The site on this BrnT family toxin, from the Terrabacteria group, poses a mixed chemical problem. Acidic side chains lie among aliphatic ones, beside an exposed loop backbone and an arginine, so a nanobody must cover greasy surface while giving polar groups partners to replace water.

Target sequence: MEFEWDPAKDALNIEKHGIAFEDAEDVFADPERLAEDSTKPEFGEERRRAIGRLGPNVVTVVFTDRNGRRRIISARRADKHERARYDERSETPT

Starting nanobody: QVQLQESGGGLVQAGGSLRLSCTVSGRLGRSSAIGWFRQAAGKGREFVAAMGWSVDKAYHTDSVKGRFTISKDSAKNTMYLQMNSLKPEDTAVYYCAHQRFGFDITAEGSYENWGQGTQVTVSS

Every structure and binding effect described here is predicted by computation, not measured. Numbering is sequential along each chain, with no antibody scheme, and swapped residues are always the nanobody's.

Q: In the starting design, CDR2 Ser54 grazes target Ile14, Val55 rests against it, and CDR3 Phe103 lies on target Ile19, Asn57 and Arg77. What follows from serine 54 to arginine, valine 55 to isoleucine and phenylalanine 103 to tyrosine?

A: Computed binding goes down sharply. The mutant has no reliable pose, so contacts cannot show which swap is responsible.

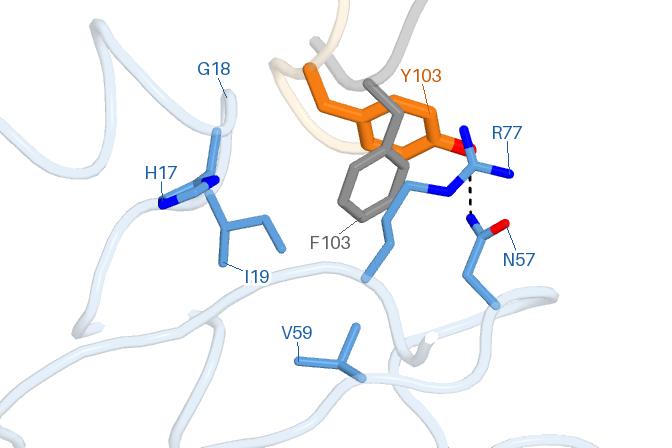
Phenylalanine 103 to tyrosine, old side chain gray and new orange, with target Ile19, Asn57 and Arg77 in blue. Each close-up shows one of several predicted models, with close polar atoms joined by dashes; the text follows the consensus of the predictions, so the two can differ.

Q: Gly29 in CDR1 and Gly52 in CDR2 make no steady contact, while CDR2 Lys57 leans on target Glu15. What about glycine 29 to glutamine, glycine 52 to tyrosine and lysine 57 to serine?

A: The modelled interface improves, and this mutant becomes the current lead. Gln29 hydrogen-bonds to target Asp23, Ser57 hydrogen-bonds to target Glu15, and Tyr52 covers target Ile14, Glu15 and Gly18. The ring plausibly fills empty space while the polar groups satisfy carboxylates, though no swap is tested alone.

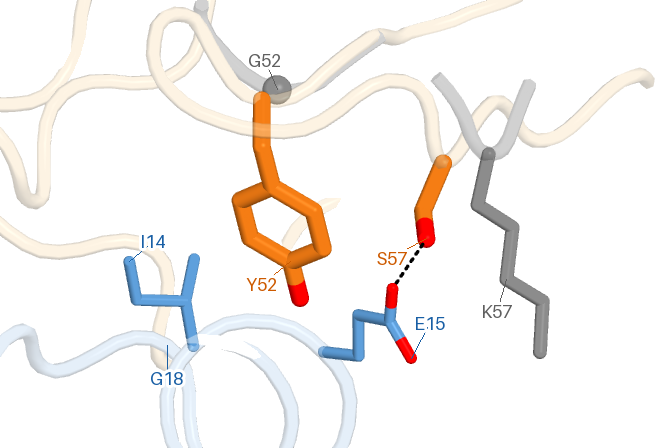
Glycine 52 to tyrosine and lysine 57 to serine, with target Ile14, Glu15 and Gly18.

Q: Tyr52 covers that patch, Val55 meets target Ala11, Ile14 and Glu15, and Phe103 now also reaches target Val59. How do tyrosine 52 to tryptophan, valine 55 to isoleucine and phenylalanine 103 to proline fare?

A: This mutant is predicted to bind more weakly. Pro103 touches target His17 and Arg77 but leaves Ile19, Trp52 misses target Glu15, and nanobody Asp104 loses its salt bridge to target Arg77. Proline may reshape CDR3.

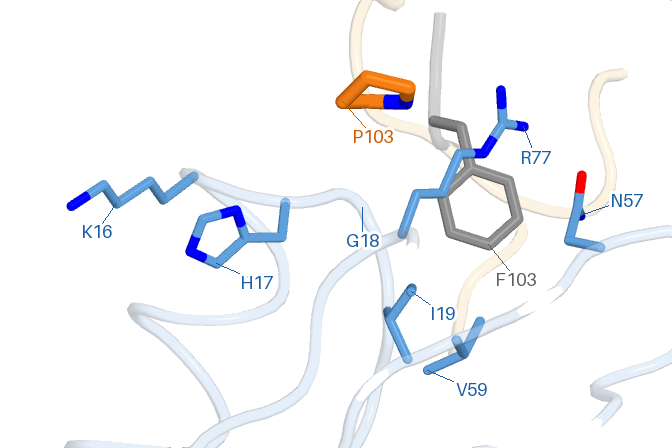
Phenylalanine 103 to proline, with target His17, Ile19 and Arg77.

Q: Ser57 bonds to target Glu15, CDR3 Gly102 makes a backbone-to-backbone hydrogen bond with target Gly18, and Phe103 covers the target's Ile19 patch. What comes of serine 57 to lysine, glycine 102 to tyrosine and phenylalanine 103 to glutamine?

A: The set is computed to be strongly unfavorable, and no dependable pose emerges. Bulk at 102 may keep the backbones apart, and glutamine offers less hydrophobic surface.

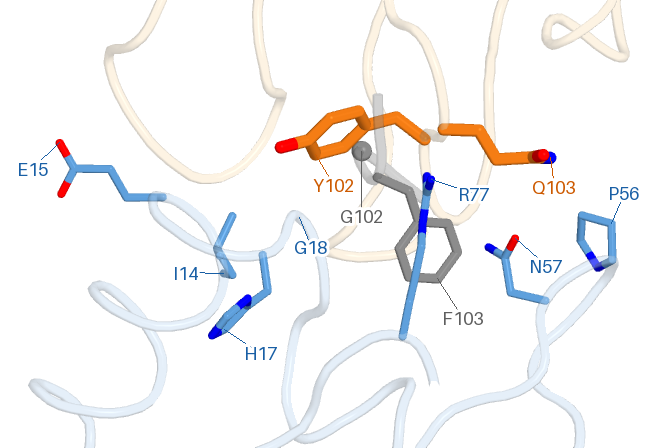
Phenylalanine 103 to glutamine and glycine 102 to tyrosine, with target Gly18, Asn57 and Arg77.

Q: CDR1 Ser31 hydrogen-bonds to target Asp23 and the Ala20 backbone, CDR3 Phe101 lies against target Asp23 and Leu54, and Phe103 against target Ile19. What do serine 31 to tyrosine, phenylalanine 101 to glutamate and phenylalanine 103 to tyrosine do?

A: They are predicted to impair binding severely. The pose is uncertain, but glutamate could repel target Asp23, and tyrosine may not fit where serine does.

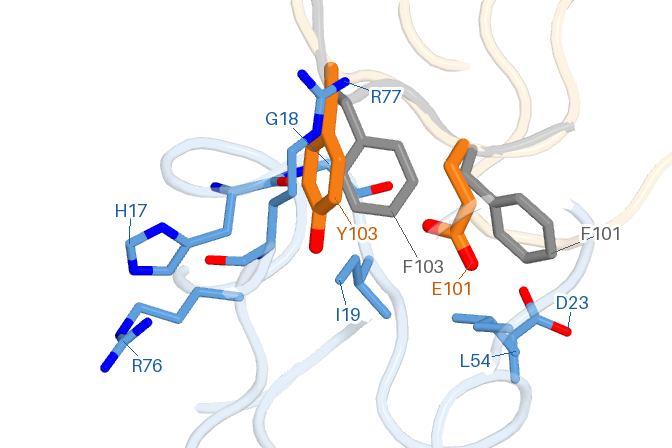
Phenylalanine 103 to tyrosine and phenylalanine 101 to glutamate, laid onto the earlier pose, with target Ile19, Asp23 and Leu54.

Q: Val55 touches the target helix around Ile14, Gly102 pairs with target Gly18, and Phe103 covers target Ile19. What is the effect of valine 55 to isoleucine, glycine 102 to tyrosine and phenylalanine 103 to tyrosine?

A: Computed binding drops steeply, with no trustworthy placement of the nanobody. Adjacent tyrosines may crowd the target loop.

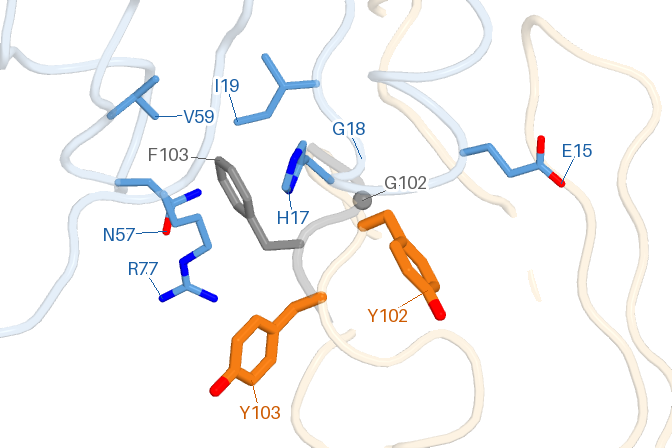
Phenylalanine 103 to tyrosine and glycine 102 to tyrosine, with target His17, Gly18 and Ile19.

Q: Ser31 bonds to target Ala20 and Asp23, CDR2 Tyr59 brushes target Glu15, and Gly102 meets target Gly18. What about serine 31 to glycine, tyrosine 59 to leucine and glycine 102 to glutamate?

A: The modelled interface deteriorates badly, leaving no clear pose. Losing the serine hydroxyl and bringing an acid to an acidic site are both plausible costs.

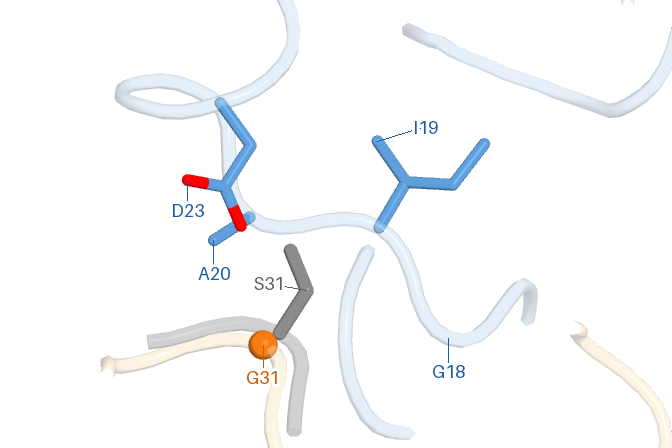
Serine 31 to glycine, with target Ala20 and Asp23.

Q: CDR1 Arg30 forms salt bridges with target Asp10 and Glu22, Phe101 touches target Asp23 and Leu54, and Gly102 bonds to target Gly18. How do arginine 30 to serine, phenylalanine 101 to leucine and glycine 102 to alanine fare?

A: The mutant is predicted to bind far more weakly. Ser30 offers only a hydrogen bond to target Glu22, and Leu101 keeps only target Leu54. Ala102 retains the backbone bond, but nanobody Asp104 parts from target Arg77. Lost charge pairing and thinner packing probably add up.

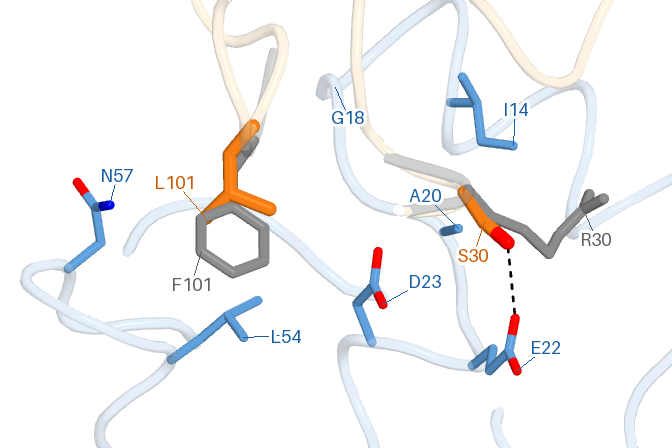
Arginine 30 to serine and phenylalanine 101 to leucine, with target Glu22, Asp23 and Leu54.

Q: Val55 contacts target Ala11, Ile14 and Glu15, CDR3 Gln99 has no steady target partner, and Phe103 contacts target Ile19, Asn57, Val59 and Arg77. What follows from valine 55 to isoleucine, glutamine 99 to isoleucine and phenylalanine 103 to leucine?

A: Computed binding goes up, and all three swaps pass into the current lead. Ile55 keeps the same partners, Ile99 still has none, and Leu103 keeps all but target Val59. Nanobody Phe101 gains target Gly55. CDR3 may settle better, but the contacts do not clearly explain the gain.

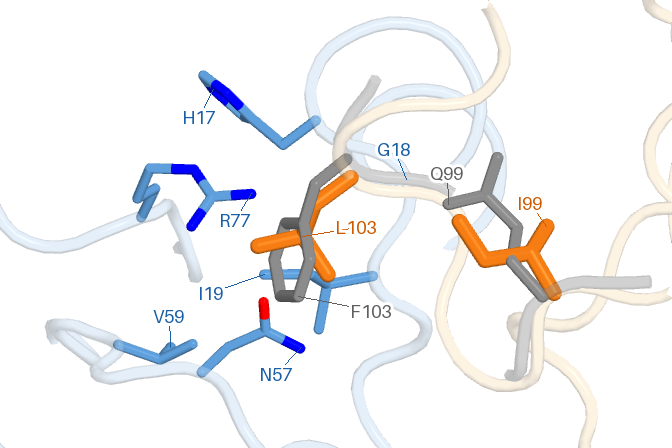
Phenylalanine 103 to leucine and glutamine 99 to isoleucine, with target Ile19, Asn57 and Arg77.

Q: Arg30 now pairs with target Asp10 and leans on Glu22, Tyr52 covers target Ile14 and Gly18, and Phe101 spans target Asp23, Leu54 and Gly55. What do arginine 30 to lysine, tyrosine 52 to phenylalanine and phenylalanine 101 to isoleucine do?

A: Together they are computed to be unfavorable. Lys30 pairs with target Glu22 instead of Asp10, Phe52 keeps its partners, and Ile101 reaches only target Leu54. Shorter reach at 30 and 101 may be the cost.

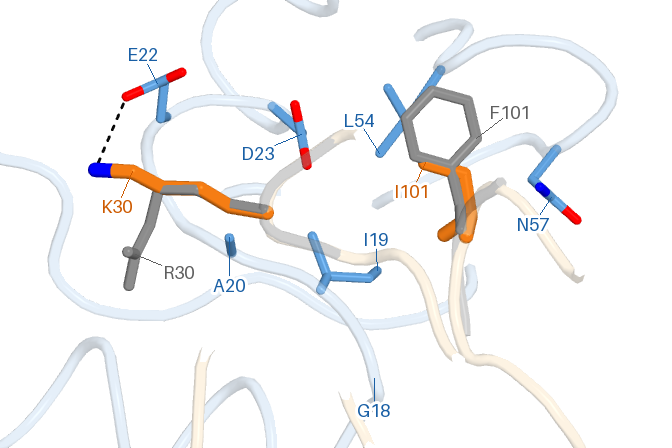
Phenylalanine 101 to isoleucine and arginine 30 to lysine, with target Glu22, Asp23 and Leu54.

Q: Gln29 now only skims target Asp23, Arg30 bridges to target Asp10, and Leu103 sits on target Ile19, Asn57 and Arg77. What comes of glutamine 29 to lysine, arginine 30 to asparagine and leucine 103 to aspartate?

A: Predicted binding falls a long way. Lys29 touches target Asp23, Asn30 hydrogen-bonds to target Glu22, and Asp103 forms a salt bridge with target Arg77. That new pair apparently cannot repay the loss of target Ile19 and Asp10 as partners.

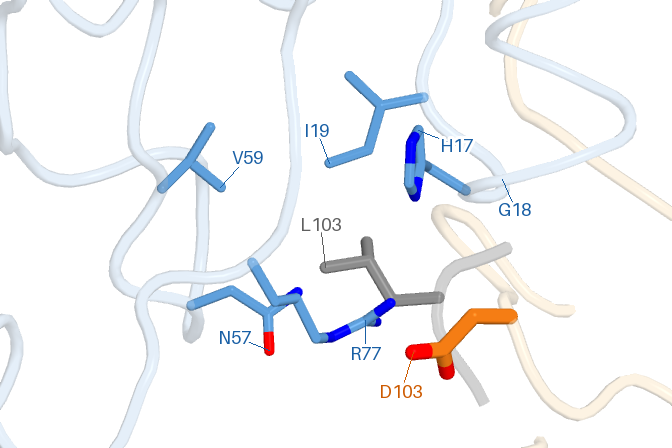
Leucine 103 to aspartate, with target Ile19, Asn57 and Arg77.

Q: Ser31, Gly102 and Leu103 engage the target loop at Ala20, Gly18 and Ile19, respectively. What about serine 31 to asparagine, glycine 102 to tryptophan and leucine 103 to tyrosine?

A: These swaps are predicted to impair binding greatly, and no convincing pose remains. Each adds bulk, which may block close approach to the loop.

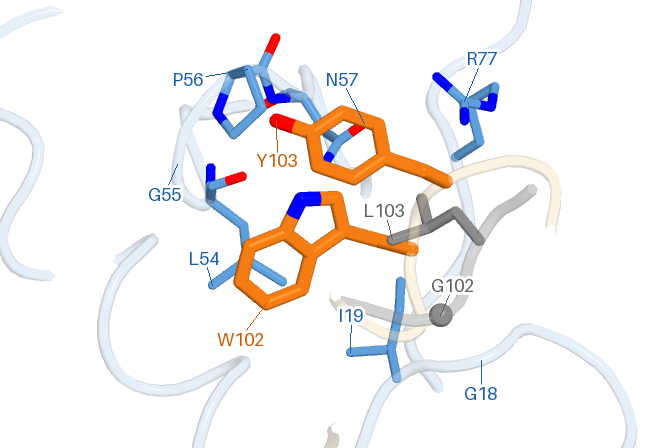
Leucine 103 to tyrosine and glycine 102 to tryptophan, laid onto the earlier pose, with target Gly18, Ile19 and Asn57.

Q: Arg30 pairs with target Asp10, Phe101 spans target Asp23, Leu54 and Gly55, and Leu103 covers target Ile19. How do arginine 30 to lysine, phenylalanine 101 to tryptophan and leucine 103 to methionine fare?

A: The modelled interface deteriorates. Lys30 again pairs with target Glu22, Trp101 trades target Asp23 for Pro56, and Met103 keeps leucine's partners. Both lysine mutants lose target Asp10, suggesting that this bridge matters, though both also alter position 101.

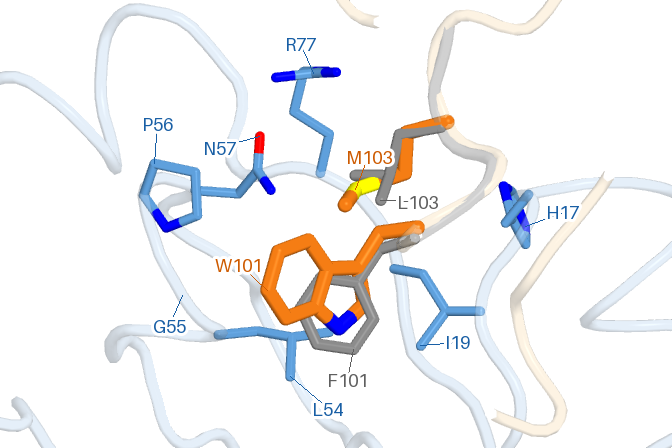
Phenylalanine 101 to tryptophan and leucine 103 to methionine, with target Ile19, Leu54 and Pro56.

Q: Arg30 reaches target Asp10, Tyr52 rests on target Ile14, and Gly102 bonds to target Gly18. What is the effect of arginine 30 to tryptophan, tyrosine 52 to phenylalanine and glycine 102 to alanine?

A: Much weaker binding is predicted, without a settled pose. Removing the positive charge facing the target's acids may contribute, as may the added methyl at 102.

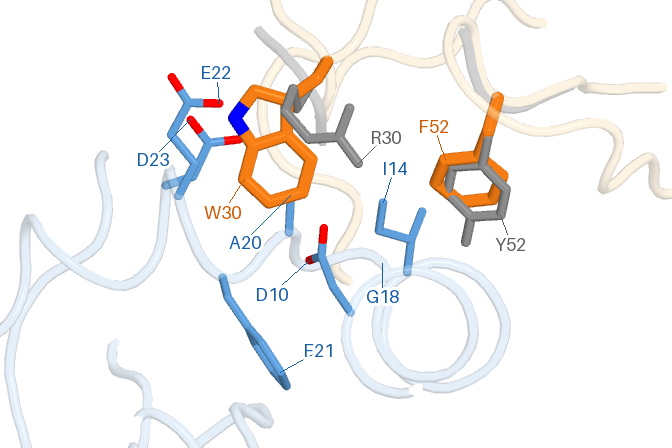
Arginine 30 to tryptophan and tyrosine 52 to phenylalanine, laid onto the earlier pose, with target Asp10, Ile14 and Glu22.

Q: Arg30 and CDR3 Asp104 pair with target Asp10 and Arg77, respectively, and Ser31 bonds to target Ala20 and Asp23. What follows from arginine 30 to proline, serine 31 to methionine and aspartate 104 to alanine?

A: The combination is computed to be highly unfavorable. No reliable pose is found, perhaps because none of the new side chains can make those polar links.

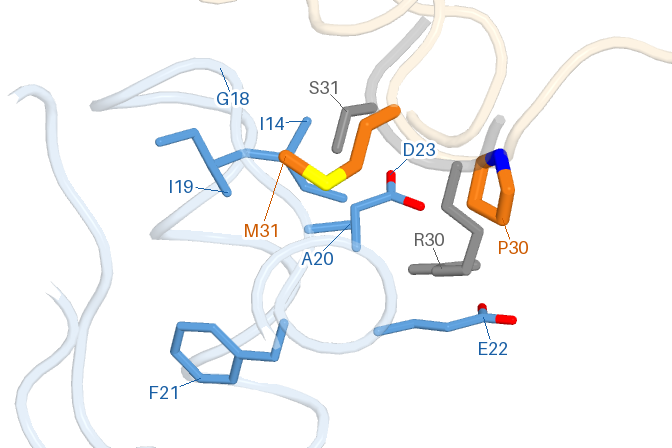
Serine 31 to methionine and arginine 30 to proline, laid onto the earlier pose, with target Ala20, Glu22 and Asp23.

Q: Ser31 holds target Ala20 and Asp23, Ser54 grazes target Ile14, and CDR3 Glu112 brushes target Pro56. What do serine 31 to glycine, serine 54 to arginine and glutamate 112 to lysine do?

A: Computed binding goes down heavily, and the pose is unresolved. Extra positive charge at the rim seems no substitute for the serine's hydrogen bonds.

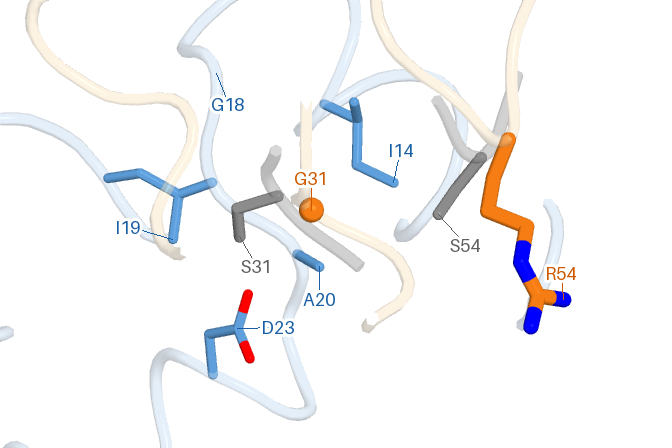
Serine 31 to glycine and serine 54 to arginine, with target Ile14, Ala20 and Asp23.

The best design overall carries Gln29, Tyr52, Ile55, Ser57, Ile99 and Leu103. It is predicted to bind far more tightly than the start, with a confidently modelled interface.

Final nanobody: QVQLQESGGGLVQAGGSLRLSCTVSGRLQRSSAIGWFRQAAGKGREFVAAMYWSIDSAYHTDSVKGRFTISKDSAKNTMYLQMNSLKPEDTAVYYCAHIRFGLDITAEGSYENWGQGTQVTVSS

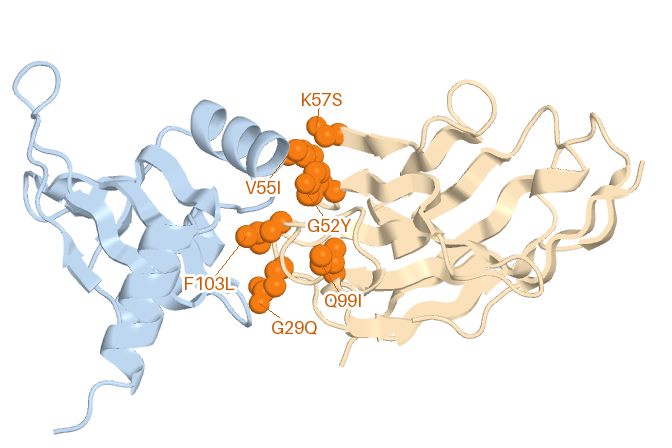
The final complex, target pale blue and nanobody pale orange, with side chains that differ from the start as orange spheres.

The predictions favor a nanobody that hugs the target loop from Gly18 to Ala20, using Gly102 for backbone pairing and small, polar Ser31 for target Ala20 and Asp23. Hydrophobic cover surrounds these bonds: Phe101 on target Leu54, Leu103 on target Ile19, and Tyr52 and Ile55 on target Ile14. Polar partners complete the fit, with Arg30 facing target Asp10, Ser57 facing target Glu15, and Asp104 facing target Arg77.

The predictions disfavor replacing nanobody Arg30, Ser31, Phe101 or Gly102, and putting tyrosine, proline or a polar side chain at 103. Because the swaps all come in groups, these preferences for single positions remain inferences.